Designing a nanobody against a Pseudomonas DUF4224 protein

The target was a small DUF4224 domain-containing protein from Pseudomonas, possibly one domain of a longer chain. The site was mostly helical, a patch of hydrophobic side chains accompanied by several charged ones.

Target sequence: MIFLTEEELRAVSGKQKPSAQLRWLIAEKVPHMVGGDGKPKVLREKVLERLTGEQHTRPEPKLRLAS

Starting nanobody (VHH) sequence: QVQLVESGGGLVQAGDSLRLSCAASGRTFSDYNFGWFRQALGKEREFVAVIFRGVGLTYYTDSVKGRFTISRDNAKNTVYLQMNSLKPEDTAVYYCARSLPGITIRRLYGHPGTYWGQGTQVTVSS

Backbone model:
């Protein structure tokens, strides 16, 4: 299971800053986590399913790891 | 202002291969995502494949995985769809689309940053 790289997340979201990427992920209802460095962690398959409109399962709730 | 022109469609037999091309006008080809969609008679247009700007990330609908390959040539401003092991159910008009990053397929229709080609017919006989 592979997370998007930072470069890939910039490519798919069109956002450069982590804060803008997080806002984008929330707005698109993409399951994600926030790492200890404050950067988003997103599963590759989940973001691609969301962007392409294919619906294999319901989107999962957001998870937060840095607390 | 942007034009997308598909080519390479035709009538082929099941098991054959075809390569579709999408020539895009404009100077900023490398800044955009490109996708292939298809519409069979009497059905809604459906997603086939996408290639994202920059890193070459690709994604395919399940029914074409392992058979179709999307690629892009930024120097030629062209997107390709290599279609192998064609089946009669692949018969459709194939459309090239250009979109801004971050736009989902559900928002492509009507979004001001989305452009569509005129389509190219692919017919696969058994």
């Amino acid at each position: 299971m592979i997370f998007l790289t930072e470069e890939e997340l910039r490519a798919v979201s069109g956002k450069q800053k982590p804060s803008a990427q997080l806002r984008w992920l929330i707005a698109e209802k993409v399951p994600h986590m926030v790492g200890g460095d404050g950067k988003p962690k997103v599963l590759r398959e989940k973001v691609l399913e969301r962007l392409t409109g294919e619906q294999h399962t319901r989107p999962e709730p957001k998870l937060r790891l840095a607390s | 202002q942007v034009q997308l022109v598909e080519s390479g469609g035709g009538l082929v037999q099941a098991g054959d291969s075809l390569r579709l091309s999408c020539a895009a006008s404009g100077r900023t080809f490398s800044d955009y995502n490109f996708g292939w969609f298809r519409q069979a008679l009497g059905k809604e247009r459906e997603f086939v494949a996408v290639i994202f700007r920059g890193v070459g990330l690709t994604y395919y609908t399940d029914s074409v995985k392992g058979r179709f390959t999307i690629s892009r040539d930024n120097a030629k401003n062209t997107v390709y769809l290599q279609m192998n092991s064609l089946k009669p159910e692949d018969t459709a008009v194939y459309y090239c689309a250009r979109s801004l990053p971050g736009i989902t397929i559900r928002r492509l229709y009507g979004h001001p940053g989305t452009y569509w080609g005129q389509g190219t017919q692919v017919t696969v006989s058994s």

Residues are numbered sequentially along each chain, not by an antibody scheme. Every structure and outcome here was computed, with nothing measured in a lab.

In the starting model, the binder's CDR2 loop lay against target Glu7, Glu8, Ala11, Val12, Leu48, Leu51 and Thr52, with framework Phe47 also touching the last of these. Its CDR3 loop made backbone hydrogen bonds to target Val12, Trp24 and Leu51, and binder Arg107 formed a salt bridge with target Glu28.

The first variant, Gly56→Asp/Gly110→Arg, replaced two binder glycines that had no steady contact with the target. Predicted binding was improved, and both changes were kept. Neither new side chain settled on the target, but binder Tyr59 gained a hydrogen bond to target Glu45 and binder Val55 reached target Ala11, while binder Leu57 and Pro101 lost contacts. The benefit was presumably indirect.

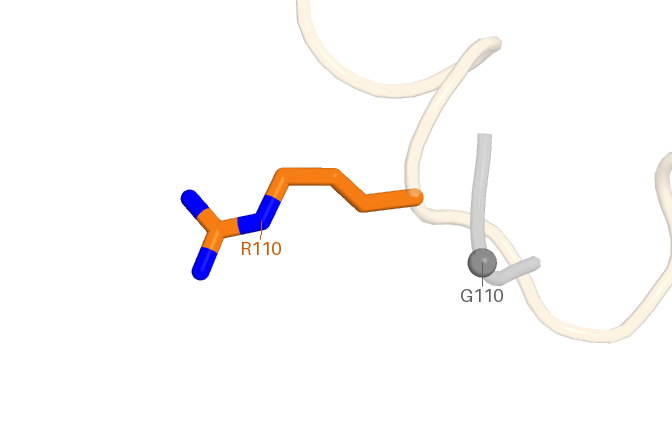
Gly110→Arg, with the old residue gray and the new one orange; target residues, blue in the close-ups, are too distant to appear here. Here and below, any dashes link polar atoms that lie close in one sampled model; the text follows the consensus of the predictions, so the two can differ.

Next came Asn33→His/Tyr59→Leu/Thr104→Leu/Ile105→Gly. In the binder, Asn33 of CDR1 had no steady partner, Tyr59 touched target Glu45, Leu48, Thr52 and Glu54, Thr104 met target Glu28, Arg50 and Leu51, and Ile105 ran along target residues 50 to 53. The variant scored above its parent and became the best design so far.

The binder shifted position. Its His33 hydrogen-bonded to the backbone of target Ala11, Leu59 sat against target Arg44, Val47 and Leu48, and Leu104 reached target Trp24 while its backbone bonded to target Glu28. Binder Gly105 kept a backbone bond to target Arg50, and binder Phe47 took over target Leu48 and Leu51 from binder Phe52. The two new leucines plausibly suited this hydrophobic surface, though no single change could be credited.

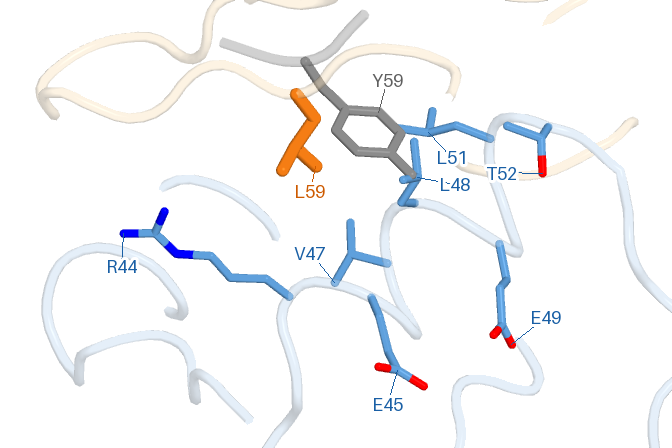
Tyr59→Leu beside target Arg44, Glu45, Val47, Leu48 and Thr52.

His33→Met/Val50→Leu/Leu57→Lys/Gly102→Leu involved all three binder loops. His33 had bonded to target Ala11, Val50 had grazed target Leu51, Leu57 had rested on target Glu8 and Arg44, and the Gly102 backbone had bonded to target Val12 and Trp24. The result was a large predicted loss. No reliable complex emerged, so crowding at binder position 102 was only one possible cause.

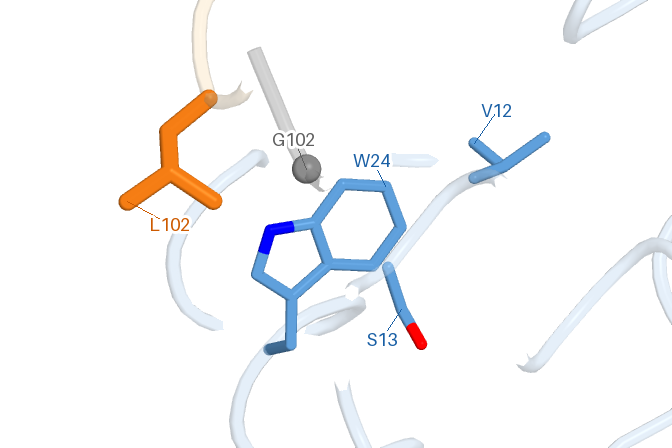
Gly102→Leu with target Val12, Ser13 and Trp24.

Arg53→Lys altered a CDR2 residue that only brushed target Ala11. Predicted binding was essentially unchanged, and arginine stayed. Lysine made the same glancing contact, as might be expected when one long, positive side chain replaces another at the edge of an interface.

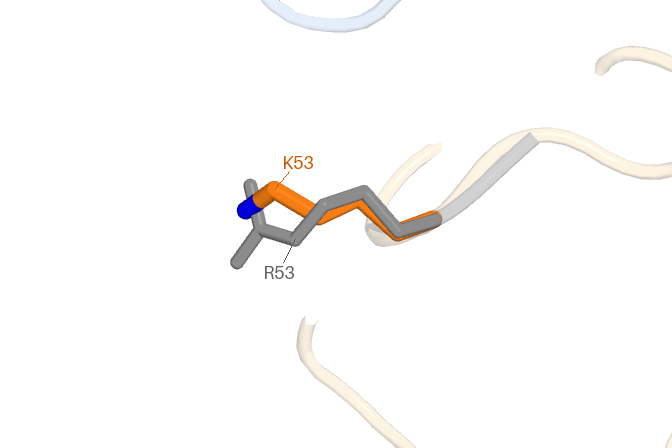
Arg53→Lys, with no target residue near enough to draw.

Leu57→Phe put an aromatic ring where the binder's leucine lay against target Glu8 and Arg44. It scored below the best design so far. The ring kept those partners and added target Leu4 and Val12, but binder Val55 lost its contact with target Glu8. The extra bulk may have displaced the rest of the loop, so touching more of the target did not mean fitting it better.

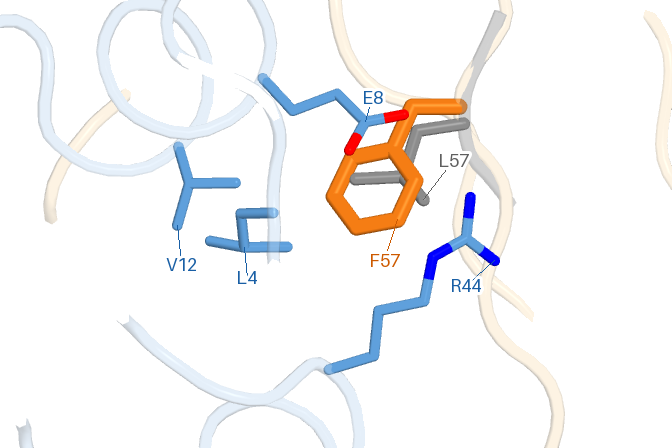
Leu57→Phe among target Leu4, Glu8, Val12 and Arg44.

Arg53→Asn/Leu57→Ala/Gly102→Pro/Leu104→Phe changed those same two CDR2 positions, along with the glycine bonded to target Val12 and Trp24 and the leucine lying on target Trp24, Arg50 and Leu51. The calculation strongly disfavored it and could not place the binder with confidence. Proline lacks a backbone NH and restricts loop shape, which may have mattered, but its effect was not isolated.

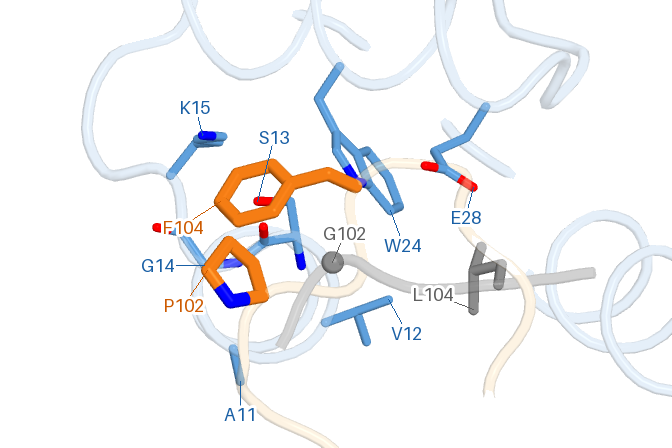
Leu104→Phe and Gly102→Pro, overlaid on the earlier pose, near target Val12, Trp24 and Glu28.

In His33→Tyr/Val50→Ile/Arg53→Met/Val55→Lys, the main contacts at stake were the histidine's bond to target Ala11 and the packing of binder Val55 on target Glu7, Glu8 and Ala11. Predicted binding was sharply reduced. The binder moved, and although its Ile50 reached target Leu51, the hydrogen bond vanished and its Lys55 only skimmed target Ala11. Placing a positive charge near two glutamates had not produced a salt bridge.

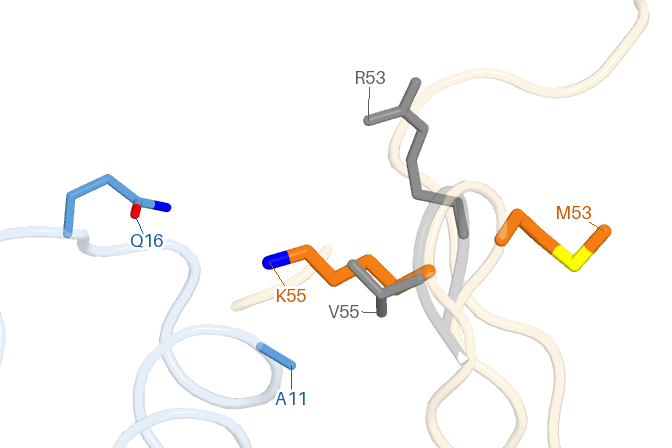
Val55→Lys and Arg53→Met near target Ala11 and Gln16, with the old binder overlaid on the new pose.

Leu57→Arg changed only the binder leucine that rested on target Glu8 and Arg44. This variant scored far below the best design so far, and its placement was uncertain. Arginine could in principle pair with the glutamate, but it would also approach another arginine. Together with the phenylalanine result, this suggested a preference for a moderately sized nonpolar side chain, which can pack on the carbon stems of charged residues.

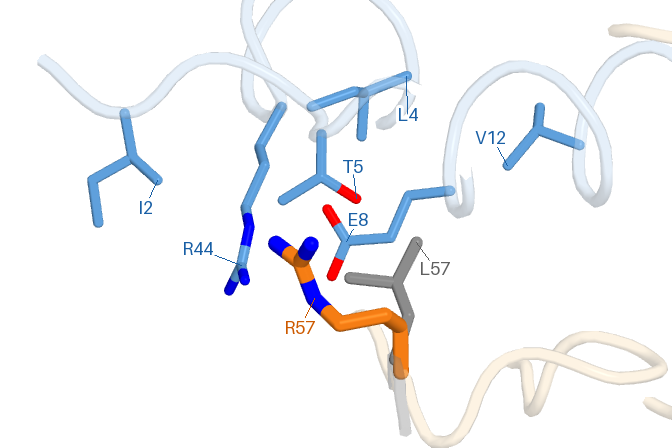
Leu57→Arg, overlaid on the earlier pose, with target Leu4, Glu8, Val12 and Arg44.

His33→Thr/Phe52→Ile/Leu59→Gly/Tyr109→Ile replaced the binder's partners for target Ala11, for target Val12 and for the target helix bearing Val47 and Leu48, plus a tyrosine with no lasting contact. A large predicted loss followed. In a shifted pose, binder Ile52 touched target Ala11, Val12 and Leu51, but binder Thr33 and Gly59 offered almost no contact, and binder Phe47 left target Leu48 and Leu51. Removing the side chain at 59 may have deprived that region of support.

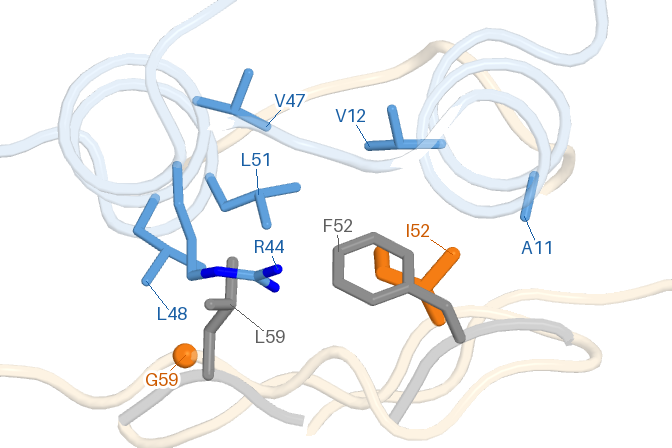
Phe52→Ile and Leu59→Gly with target Ala11, Val12, Val47, Leu48 and Leu51.

Arg53→Pro/Asp56→Glu/Leu104→Lys/Arg107→Asn covered two peripheral CDR2 residues, the leucine against target Trp24 and the arginine paired with target Glu28. It was heavily disfavored by the calculation, leaving no trustworthy complex to inspect. Putting a charge on a hydrophobic patch and removing a salt bridge were both plausible costs.

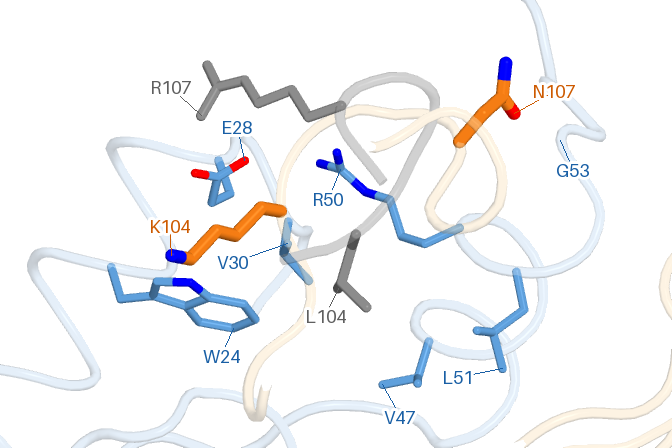
Leu104→Lys and Arg107→Asn near target Trp24, Glu28, Arg50 and Leu51.

Gly102→Asp gave a side chain to the binder glycine whose backbone bonded to target Val12 and Trp24. Predicted binding was reduced. Both hydrogen bonds disappeared, and the aspartate made only faint contact with target Ser13, Lys15, Trp24 and Glu28. Glycine's small size probably let the backbone come close enough to bond.

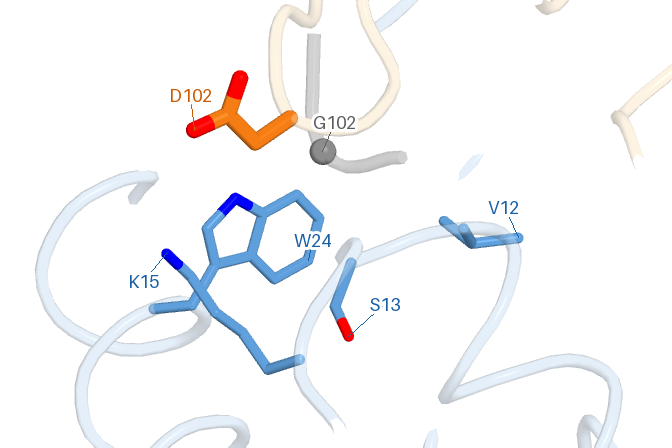
Gly102→Asp beside target Val12, Ser13, Lys15 and Trp24.

Leu100→Pro/Pro101→Ala/Leu104→Ala/Gly105→Ile stayed within the binder's CDR3. Leu100 had no steady partner, Pro101 skimmed target residues 11 to 14, Leu104 lay on target Trp24, Arg50 and Leu51, and Gly105 bonded to the backbone of target Arg50. The predicted loss was large, and no dependable pose was found. Moving a proline may have reshaped the loop, while alanine at 104 would cover much less hydrophobic surface.

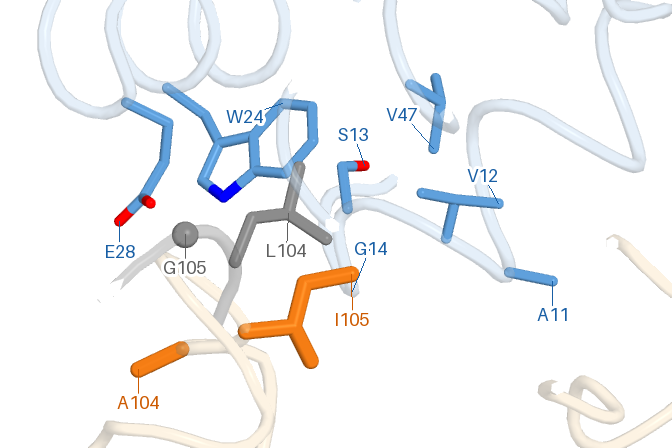
Leu104→Ala and Gly105→Ile, overlaid on the earlier pose, with target Val12, Trp24, Glu28 and Val47.

Ser99→Ile changed a residue near the start of CDR3 that made no steady contact with the target. It brought a large predicted gain and became the best design so far. Isoleucine made no steady contact either, so the interface contacts did not explain the result. A branched, hydrophobic side chain might have helped hold the loop in its binding shape, but that remained conjecture.

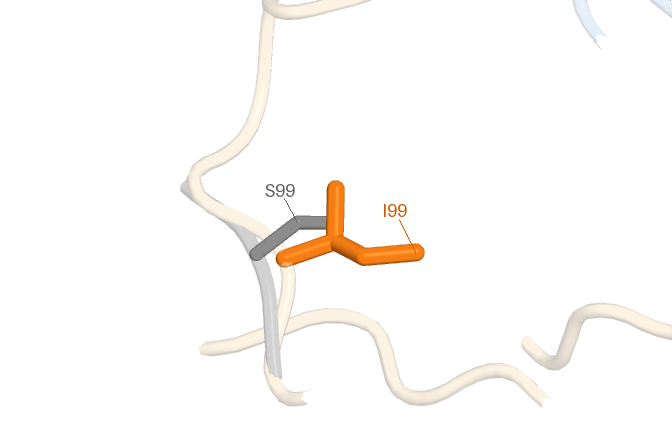
Ser99→Ile, with no target residue within drawing distance.

On this new background, Gly102→Arg replaced the glycine bonded to target Val12 and Trp24. Predicted binding was greatly reduced. The bond to the tryptophan survived, but the one to the valine was lost, as was the backbone bond from binder Leu104 to target Glu28. With side chains of either charge now disfavored here, space or backbone shape seemed the likelier constraint.

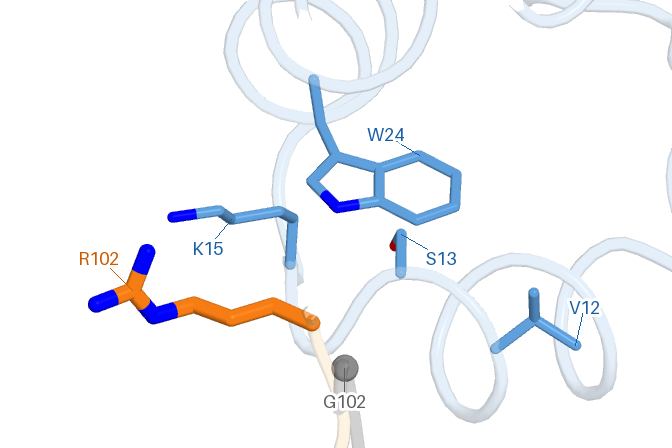
Gly102→Arg next to target Val12, Ser13, Lys15 and Trp24.

Leu104→Phe enlarged the binder residue that nestled against target Trp24, Arg50 and Leu51. The calculation disfavored it. The ring additionally reached target Val12 and Val47, yet the backbone bond to target Glu28 was gone. Accommodating the larger group probably pushed the binder's backbone out of position.

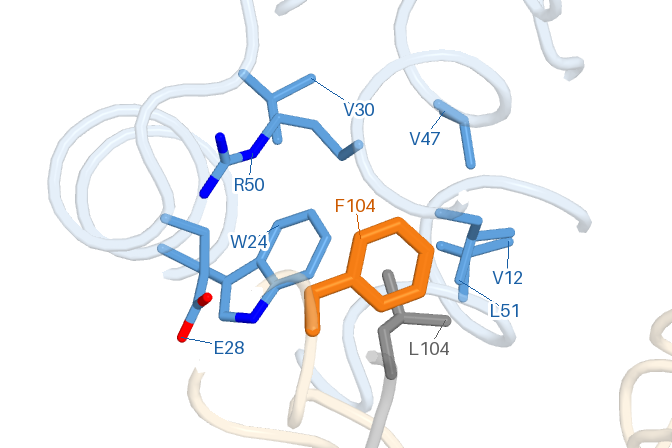
Leu104→Phe among target Val12, Trp24, Glu28, Val47, Arg50 and Leu51.

Gly105→Ala added a methyl group where the binder's backbone bonded to that of target Arg50. The outcome was a predicted loss. Alanine touched target Leu51 but gave up that bond, and neighboring binder Leu104 lost its bond to target Glu28. This part of the loop appeared to need the close approach or flexibility that glycine allows.

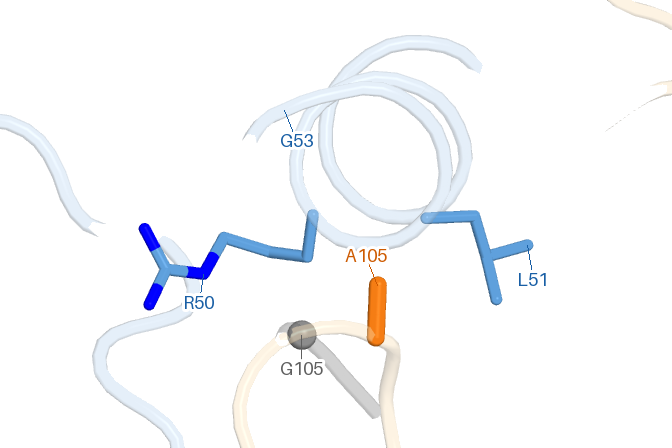
Gly105→Ala with target Arg50, Leu51 and Gly53.

Leu59→Tyr/Gly105→Ile restored two starting residues, replacing the leucine on target Val47 and Leu48 and the glycine bonded to target Arg50. It scored far below the best design so far. The pose moved toward the starting arrangement: binder Ile105 bonded to target Leu51, binder Phe52 reclaimed target Leu48 and Leu51 from binder Phe47, and binder Leu104 left target Trp24. The smaller pair thus seemed to support the newer pose, though their shares could not be separated.

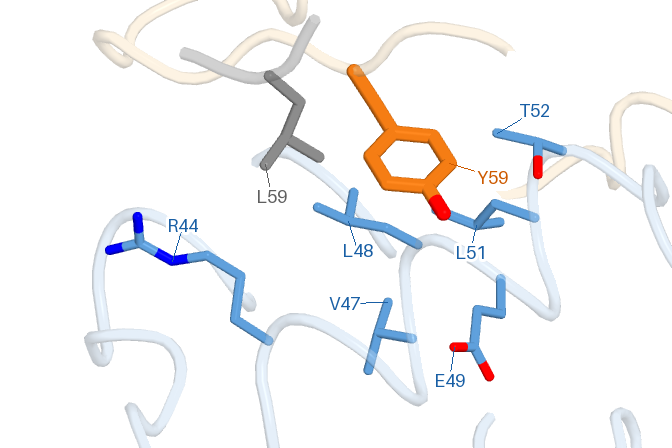
Leu59→Tyr beside target Arg44, Val47, Leu48 and Thr52.

His33→Tyr/Arg53→Tyr changed two binder residues facing target Ala11, one bonded to its backbone and the other hardly touching it. Predicted binding was reduced. Both tyrosines made only marginal contact, and although binder Phe52 reached target Ala11, binder Leu104 lost its bond to target Glu28. The missing histidine hydrogen bond was a reasonable suspect, but position 33 was never changed alone.

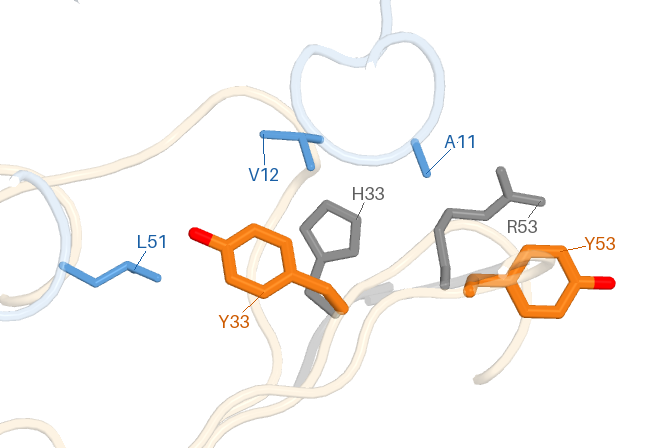
His33→Tyr and Arg53→Tyr near target Ala11, Val12 and Leu51.

Val55→Ile/Leu57→Glu/Gly105→Phe/Leu108→Phe replaced two CDR2 residues resting on target Glu8 and nearby side chains, the glycine bonded to target Arg50, and a leucine grazing target Leu51. It produced a large predicted loss, with no convincing placement of the binder. A negative charge near target Glu8 and a ring at the glycine position could each have contributed.

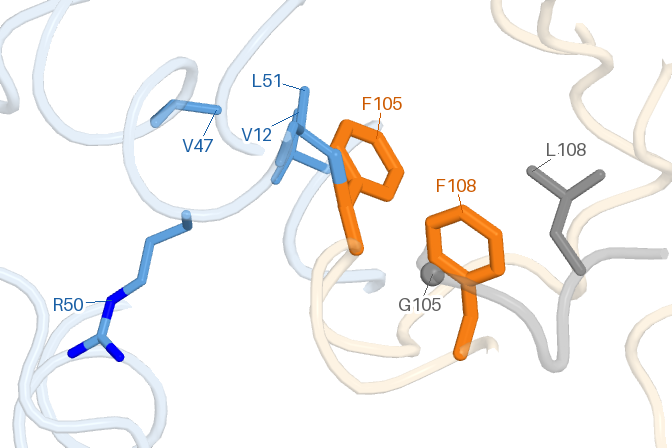
Gly105→Phe and Leu108→Phe with target Val12, Val47, Arg50 and Leu51.

The best design overall was the one completed by Ser99→Ile, carrying Asn33→His/Gly56→Asp/Tyr59→Leu/Ser99→Ile/Thr104→Leu/Ile105→Gly/Gly110→Arg. It scored far above the starting design, and its interface was predicted with confidence.

Final sequence: QVQLVESGGGLVQAGDSLRLSCAASGRTFSDYHFGWFRQALGKEREFVAVIFRGVDLTLYTDSVKGRFTISRDNAKNTVYLQMNSLKPEDTAVYYCARILPGILGRRLYRHPGTYWGQGTQVTVSS

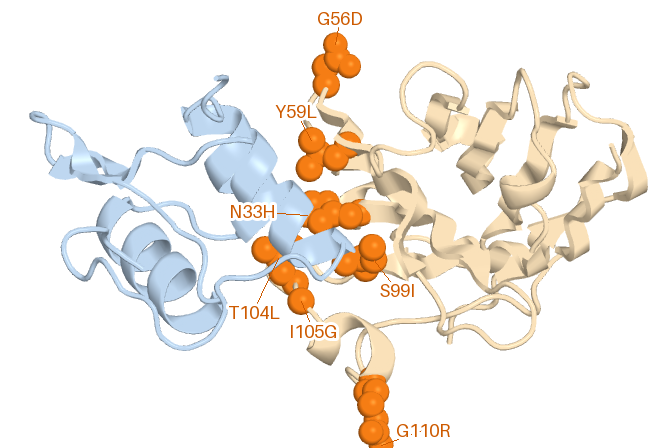
The final complex, with the target pale blue, the binder pale orange and side chains that differ from the start as orange spheres.

Against this target, the predictions favored a CDR3 whose backbone could lie close to the surface. That meant glycine at binder 102 for bonds to target Val12 and Trp24, glycine at 105 for the bond to target Arg50, and leucine at 104 against target Trp24, Arg50 and Leu51. They also strongly favored isoleucine over serine at binder 99, despite its lack of steady contact. Binder His33 and Arg107 supplied polar links to target Ala11 and Glu28, though neither was tested alone.

Elsewhere, the favored design used medium-sized nonpolar side chains: binder Val55 and Leu57 around target Glu8, and binder Leu59 on target Val47 and Leu48, supported by binder Phe47 and Phe52. The predictions argued against adding side chains at binder 102 or 105, enlarging leucine to phenylalanine at 57 or 104, and placing arginine at 57 despite the nearby glutamate. They preferred a close fit with intact backbone hydrogen bonds to extra side-chain contact.